Biochemist: The target is a DUF3299 domain-containing protein from a Gammaproteobacteria bacterium.

Target sequence: MSVKKSHGSLFRYINALTIFILFSFAMSFQAKAETGEKYKVIDWKDLVPASWRRPMIDPDPAEHHHVDTRSLASKLDKENIKLAGYMLPVKFTSNVVSEFILMPYLKHHVKTHTHHEPNQMIYVKLSQPLEVTNPYSPIWASGQLVLKSVDTPEGNTGYTLKKATTEEYLY

Starting minibinder: MTFEELSEKYQNSSNEILREALLFLFFNKNFSDDVDEAFEPFLEAMGISEDDEDIEEDYEAFKEVFEAYKEAKQ

Modelled complex:
Amino acid sequence: MSVKKSHGSLFRYINALTIFILFSFAMSFQAKAETGEKYKVIDWKDLVPASWRRPMIDPDPAEHHHVDTRSLASKLDKENIKLAGYMLPVKFTSNVVSEFILMPYLKHHVKTHTHHEPNQMIYVKLSQPLEVTNPYSPIWASGQLVLKSVDTPEGNTGYTLKKATTEEYLY
Amino acid sequence: MTFEELSEKYQNSSNEILREALLFLFFNKNFSDDVDEAFEPFLEAMGISEDDEDIEEDYEAFKEVFEAYKEAKQ
Repeated sequence: MSVKKSHGSLFRYINALTIFILFSFAMSFQAKAETGEKYKVIDWKDLVPASWRRPMIDPDPAEHHHVDTRSLASKLDKENIKLAGYMLPVKFTSNVVSEFILMPYLKHHVKTHTHHEPNQMIYVKLSQPLEVTNPYSPIWASGQLVLKSVDTPEGNTGYTLKKATTEEYLY
Repeated sequence: MTFEELSEKYQNSSNEILREALLFLFFNKNFSDDVDEAFEPFLEAMGISEDDEDIEEDYEAFKEVFEAYKEAKQ
């Protein structure tokens, strides 16, 4: 079977064929209306537990271990959240991104030898691939936040944002 | 090679410059066909000074990805 990325059953072929050309815009509306969920707007400080202290020793990435769950805000686990930040693509082909890290700052905003703490990095799994034309602009990311770490070439994220969507950040 | 093969080769490289070069070339459509002219905007996007001690190594890494990208684009 050569059909890739099946998005449904055979009865969806008829809907997709009939409507796809006229209102691809309508499919976006249905997806958002189908979730119907309210997202809580949070800030990067909300991801840091009040009791958590920054490690005294610089965590050299020479050895990666499990992210300490005490560094993560357990109250936010499985919550639907919305957070603004900068994207660092991790899974992409051409300018189409499926997974990225959300961070509060870009590299040129911090020293190159400074790593973000795991609780300041979110691994984002998009519900639909995103075509990106300006990767250096901030974005809003919305989805279900979970306390699941992901090891990436850029470091260990403390969180994952599932079924995520994005919105342009208006200055 | 194809854009998919470029992604597989470079996007998870342990060399940060190879990863960043791939990102730059995939996401910035308005750069010169001349690698030397494209390198300066790349440095600016990365926040790397032209006076950086590793500039020659960074150039060679950027050039490797740039040439592979140009071939894949054709």

Structural biologist: All structures and binding changes here are computed, not measured.

Biochemist: The first round changes binder Gln11 to Leu and Arg19 to Gln. Gln11, in helix 1, hydrogen-bonds to target Phe92's backbone; Arg19, in helix 2, touches target Pro153 and pairs with Glu154. Is my colleague right to expect weaker binding?

Structural biologist: Yes, predicted binding is far weaker, with no reliable placement. Losing the hydrogen bond, the salt bridge or both could be responsible.

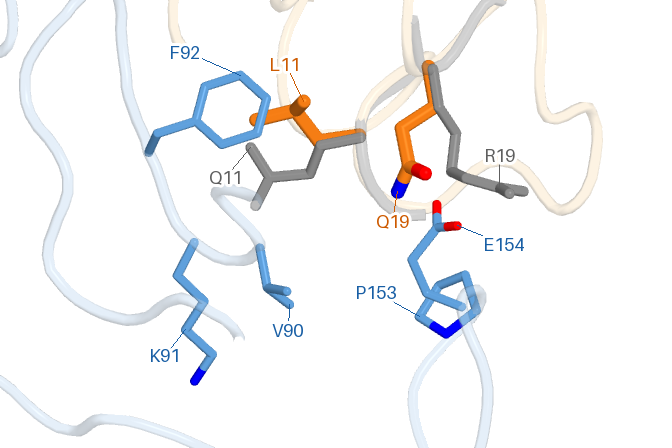
Gln11 to Leu and Arg19 to Gln overlaid on the earlier pose near target Phe92 and Glu154, with old side chains gray, new ones orange and target residues blue. Throughout, dashed lines are the polar contacts of just the one model drawn; the text counts only contacts that most of the models share.

Biochemist: Does Arg19 to Tyr with Phe27 to Leu damage the interface? Phe27, in helix 2, nestles among target Pro89, Phe92, Asn95, Val97, Val132 and Pro135.

Structural biologist: Yes, predicted binding suffers greatly, and the pose is uncertain. Both a charge and a well-surrounded ring are gone, so blame is hard to assign.

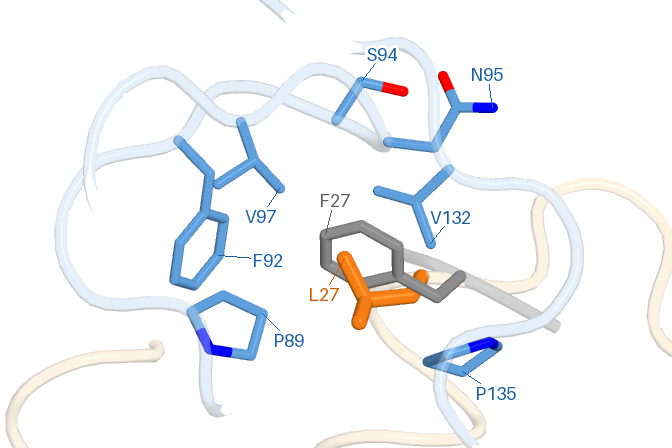
Phe27 to Leu near target Pro89, Phe92 and Val132.

Biochemist: True or false: Glu4 to Gln with Phe27 to Asn strengthens binding. Glu4, in helix 1, grazes target Thr93.

Structural biologist: False; modelled binding is much weaker, without a dependable pose. A small amide probably suits Phe27's largely nonpolar patch poorly, though it isn't tested alone.

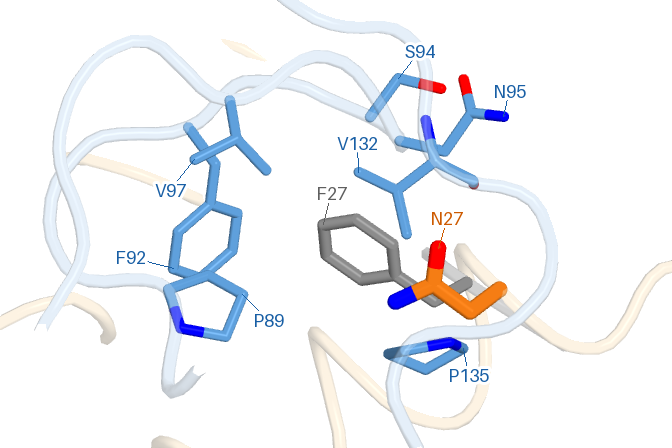
Phe27 to Asn overlaid on the earlier pose near target Pro89 and Val132.

Biochemist: My colleague thinks Phe27 to Ile alone, in that same patch, binds more poorly. Is that so?

Structural biologist: Yes, predicted binding drops, and placement is uncertain. Greasiness seems insufficient: branched isoleucine may not cover what a flat ring does.

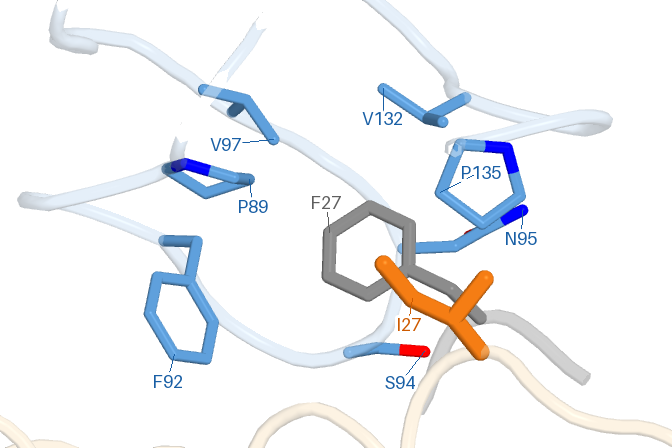
Phe27 to Ile near target Phe92, Val97 and Pro135.

Biochemist: Does Gln11 to Arg with Phe27 to Trp harm the interface? Both original residues touch target Phe92.

Structural biologist: Yes, computed binding falls sharply. With no trustworthy pose, contacts can't tell us which replacement matters.

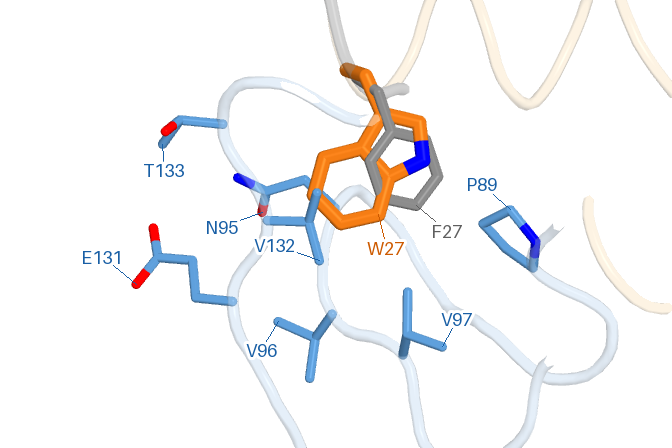
Phe27 to Trp overlaid on the earlier pose near target Asn95, Val97 and Val132.

Biochemist: True or false: Phe3 to Val with Asn12 to Asp strengthens binding. Phe3, in helix 1, brushes target Thr93 and Ser94; loop residue Asn12 brushes target Pro153.

Structural biologist: True, predicted binding improves, making this the current lead. Val3 rests against target Ser94, while Asp12 makes no lasting contact. Binder Asn28 gains a hydrogen bond to target Tyr136 as binder Ala45 loses its packing there. The binder may seat better, but neither replacement earns sole credit.

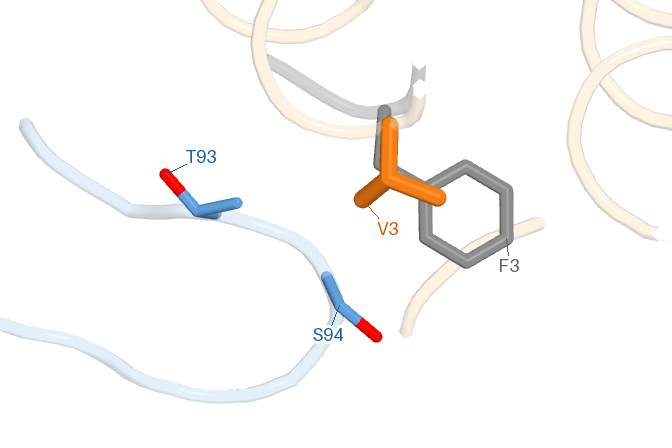
Phe3 to Val beside target Thr93 and Ser94.

Biochemist: Next come Glu4 to Arg and Phe27 to Gln. Glu4 now leans on target Thr93, and Phe27 occupies its usual patch. Is my colleague's forecast of poorer binding correct?

Structural biologist: Yes, predicted binding is far below the current lead's, with no convincing pose. I suspect the polar residue at 27, without excluding Arg4.

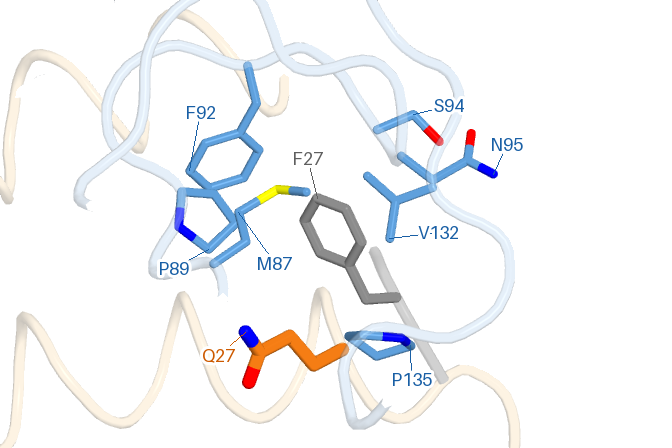
Phe27 to Gln near target Pro89, Phe92 and Pro135.

Biochemist: Can you tell me whether Arg19 to Tyr alone, at the contact with target Pro153 and Glu154, damages the interface?

Structural biologist: It does, severely, in the prediction, and the pose becomes unreliable. Tyrosine could lie against proline, but cannot form a salt bridge, which is probably what matters.

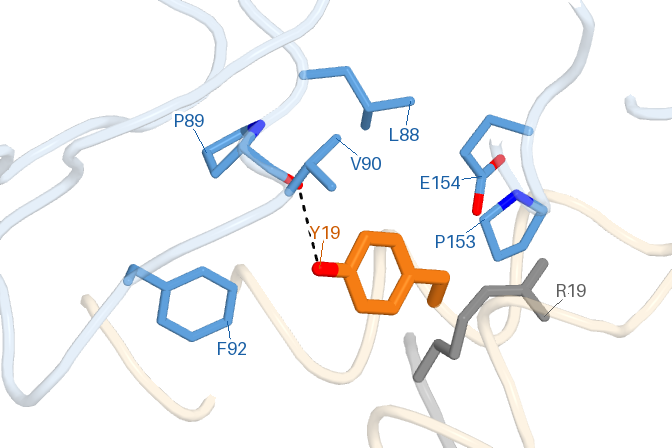
Arg19 to Tyr near target Pro153 and Glu154.

Biochemist: True or false: Phe27 to Trp with Ala45 to Phe strengthens binding. Phe27 sits in its nonpolar patch; Ala45, in helix 3, skims target His108.

Structural biologist: False; predicted binding is essentially unchanged, so the current lead stays. Trp27 keeps the ring's contacts and hydrogen-bonds to target Val132's backbone. Phe45 meets target Tyr136, but binder Asn28's hydrogen bond there disappears, so gains and losses may cancel. Tryptophan can apparently fit, which casts suspicion on Arg11 earlier, although the background differs.

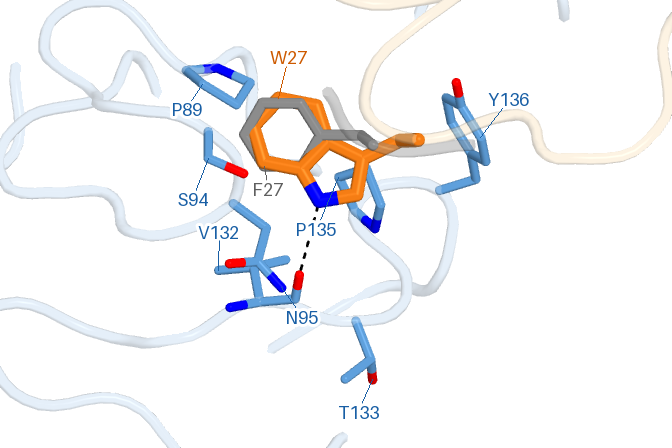
Phe27 to Trp near target Asn95, Val132 and Pro135.

Biochemist: Leu23, in helix 2, lies against target Pro89 and Phe92. Does Leu23 to Arg bind more poorly, as my colleague thinks?

Structural biologist: No, it is predicted to bind far more strongly and becomes the current lead. Arg23 keeps those contacts, reaches target Leu88, hydrogen-bonds to Pro89's backbone and forms a salt bridge with Glu154. Its long stem probably substitutes for leucine while its charged tip finds polar partners.

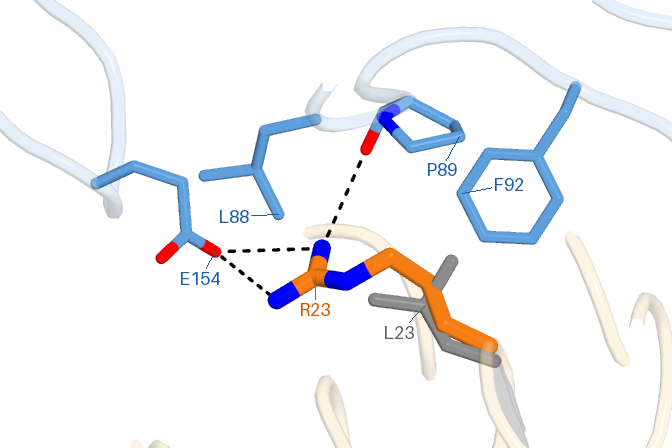
Leu23 to Arg among target Leu88, Pro89, Phe92 and Glu154.

Biochemist: Does Glu20 to Asp with Met46 to Glu hurt the interface? Glu20, in helix 2, sits near the like-charged target Glu154; Met46, in helix 3, grazes target His108.

Structural biologist: No, predicted binding benefits, and both are carried forward. Asp20 pairs with target Lys107 but remains near Glu154, which binder Glu16 also approaches again. Glu46 only brushes target Lys107, His108 and Tyr136. Added acidity around the lysine plausibly helps, though the replacements aren't separated.

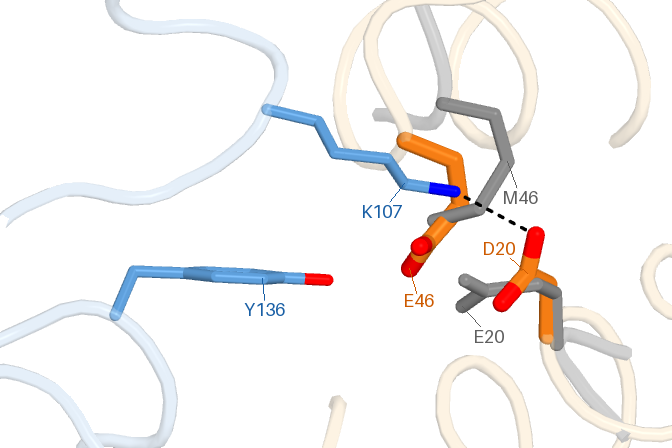
Glu20 to Asp and Met46 to Glu near target Lys107 and Tyr136.

Biochemist: True or false: Arg19 to Tyr with Phe26 to Val strengthens binding. Arg19 now also hydrogen-bonds to target Pro153's backbone; Phe26, in helix 2, covers target Phe92, Thr93 and Ser94.

Structural biologist: False; modelled binding is far weaker, with no credible placement. Tyr19 was already costly alone, so this says little about Val26.

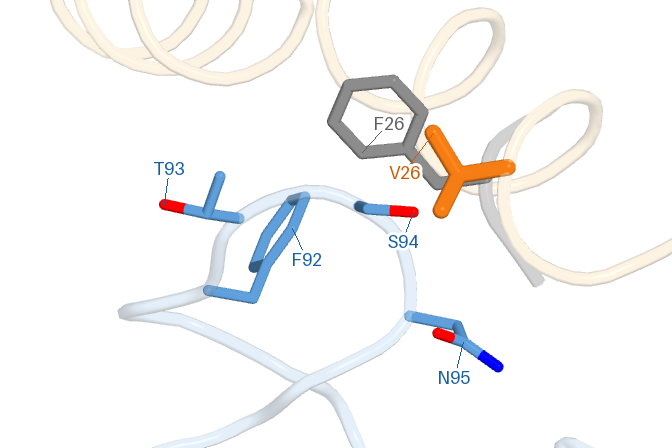
Phe26 to Val overlaid on the earlier pose near target Phe92, Thr93 and Ser94.

Biochemist: My colleague expects Phe26 to His with Phe27 to Gln to bind worse. Both rings flank target Phe92. Do you agree?

Structural biologist: Yes, predicted binding is much worse, and the pose is unresolved. More polar side chains probably cannot replace that nonpolar packing.

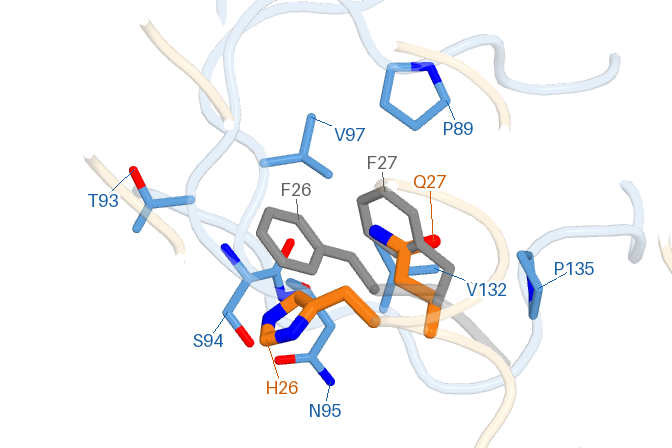
Phe26 to His and Phe27 to Gln overlaid on the earlier pose near target Thr93, Asn95 and Val132.

Biochemist: Does Gln11 to Leu with Asp20 to Gln damage the interface? Gln11 now touches target Val90 and Lys91 besides bonding to Phe92; Asp20 pairs with target Lys107.

Structural biologist: Yes, computed binding suffers badly. Leu11 merely touches target Phe92, and Gln20 has no stable partner. Binder Val3 gains contact with target Thr93, but binder Arg23 loses its backbone hydrogen bond. The missing polar links likely explain the drop.

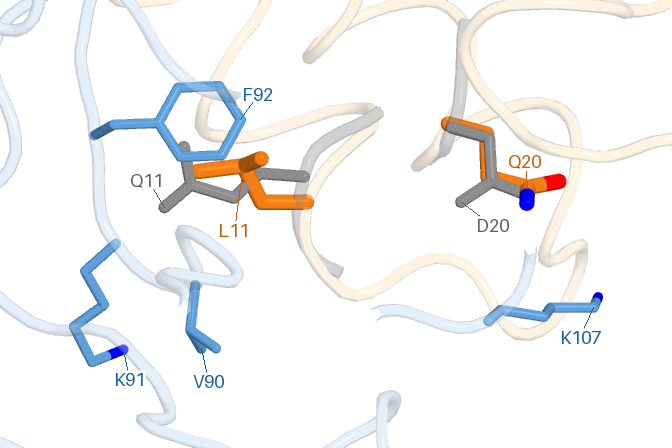
Gln11 to Leu and Asp20 to Gln near target Val90, Phe92 and Lys107.

Biochemist: True or false: Arg19 to Asn, at the link to target Pro153 and Glu154, strengthens binding.

Structural biologist: False; predicted binding gets far weaker. Asn19 only grazes target Phe92, and binder Glu16 trades its salt bridge with target Lys107 for contact with Pro153. As with tyrosine, the lost charge is the likely cause, compounded here by shorter reach.

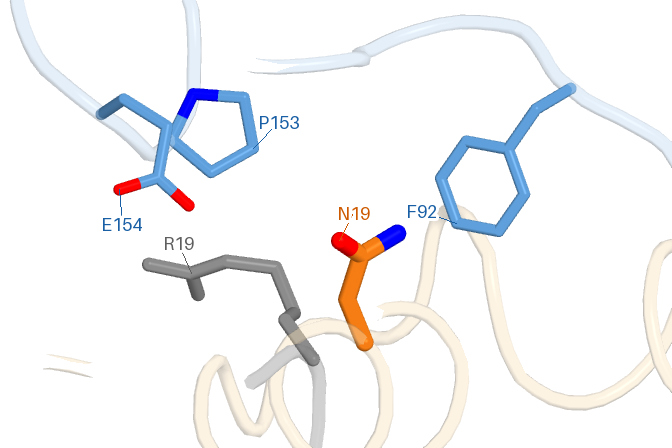
Arg19 to Asn near target Phe92, Pro153 and Glu154.

Biochemist: Consider Glu4 to Phe with Gln11 to Leu, where the originals touch target Thr93 and Val90 through Phe92, respectively. Is my colleague right that binding weakens?

Structural biologist: Yes, greatly, in the model. Phe4 preserves contact with target Thr93, whereas Leu11 retains only Phe92, without the hydrogen bond. That points toward position 11, though it never changes alone.

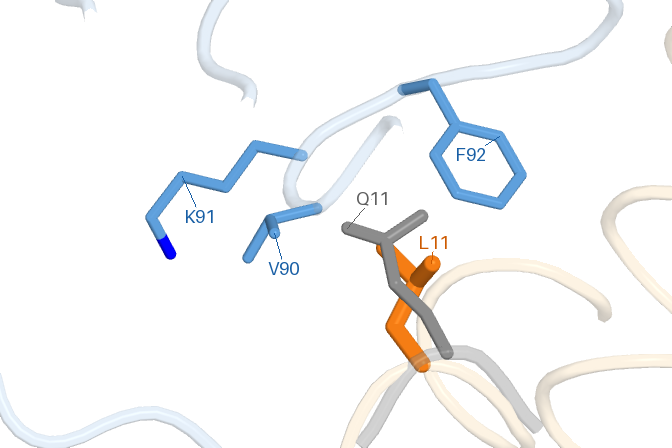
Gln11 to Leu beside target Val90, Lys91 and Phe92.

Biochemist: Does Arg23 to Gly with Glu44 to Asp harm the interface? Arg23 spans target Leu88, Pro89, Phe92 and Glu154; Glu44, in helix 3, skims target His108.

Structural biologist: Yes, predicted binding falls steeply. Gly23 scarcely reaches target Phe92 and Asp44 has no persistent contact, although binder Glu46 gains a salt bridge with target Lys107. Removing arginine probably dominates, and glycine may also loosen the helix.

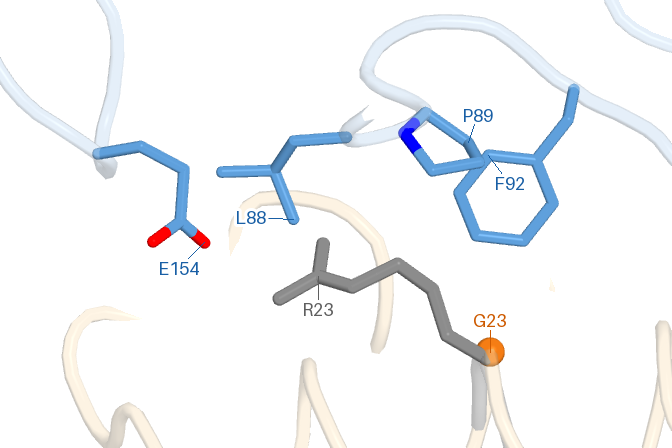
Arg23 to Gly near target Leu88, Pro89, Phe92 and Glu154.

Biochemist: True or false: Glu4 to Gln with Glu46 to Asp strengthens binding. Glu4 rests on target Thr93; Glu46 brushes target Lys107, His108 and Tyr136.

Structural biologist: False; predicted binding is about the same, so neither is kept. Gln4 hydrogen-bonds to target Thr93 and Asp46 pairs with target Lys107. These contacts don't explain the lack of gain.

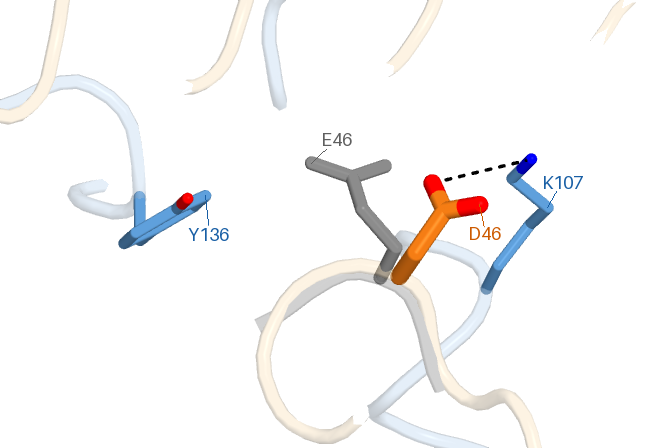
Glu46 to Asp near target Lys107 and Tyr136.

Biochemist: Which design comes out best, and what does this target want?

Structural biologist: The best carries Phe3 to Val, Asn12 to Asp, Glu20 to Asp, Leu23 to Arg and Met46 to Glu. It has a confidently modelled interface and is predicted to bind far better than the start.

Final sequence: MTVEELSEKYQDSSNEILRDALRFLFFNKNFSDDVDEAFEPFLEAEGISEDDEDIEEDYEAFKEVFEAYKEAKQ

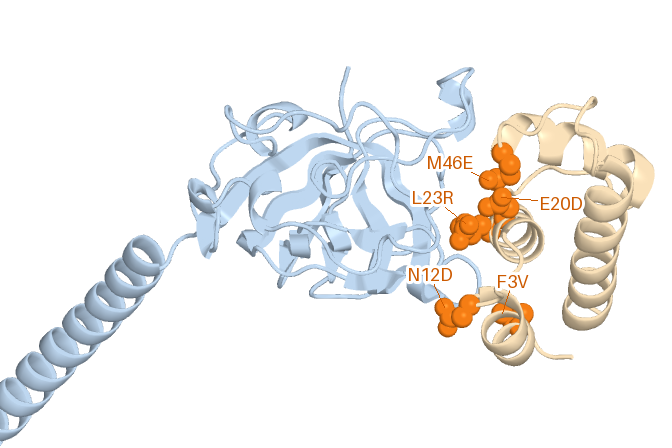
The final complex, with the target pale blue, the binder pale orange and side chains differing from the start as orange spheres.

Structural biologist: The predictions favor a binder whose helix 2 combines aromatic packing with complementary charge. They favor arginines at 19 and 23 facing target Glu154, and acids at 16 and 20 facing target Lys107. Binder position 27 prefers an aromatic ring in the patch around target Pro89 and Val132. Binder Leu22 and Phe26 cover target Phe92, whose backbone hydrogen-bonds to binder Ser7 and Gln11, though the roles of these residues aren't isolated.

Peripheral binder positions 4, 45 and 46 appear more tolerant. The predictions argue against neutral residues at 19, stripping the side chain from 23, aliphatic or small polar residues at 27, and giving up Gln11's hydrogen bond.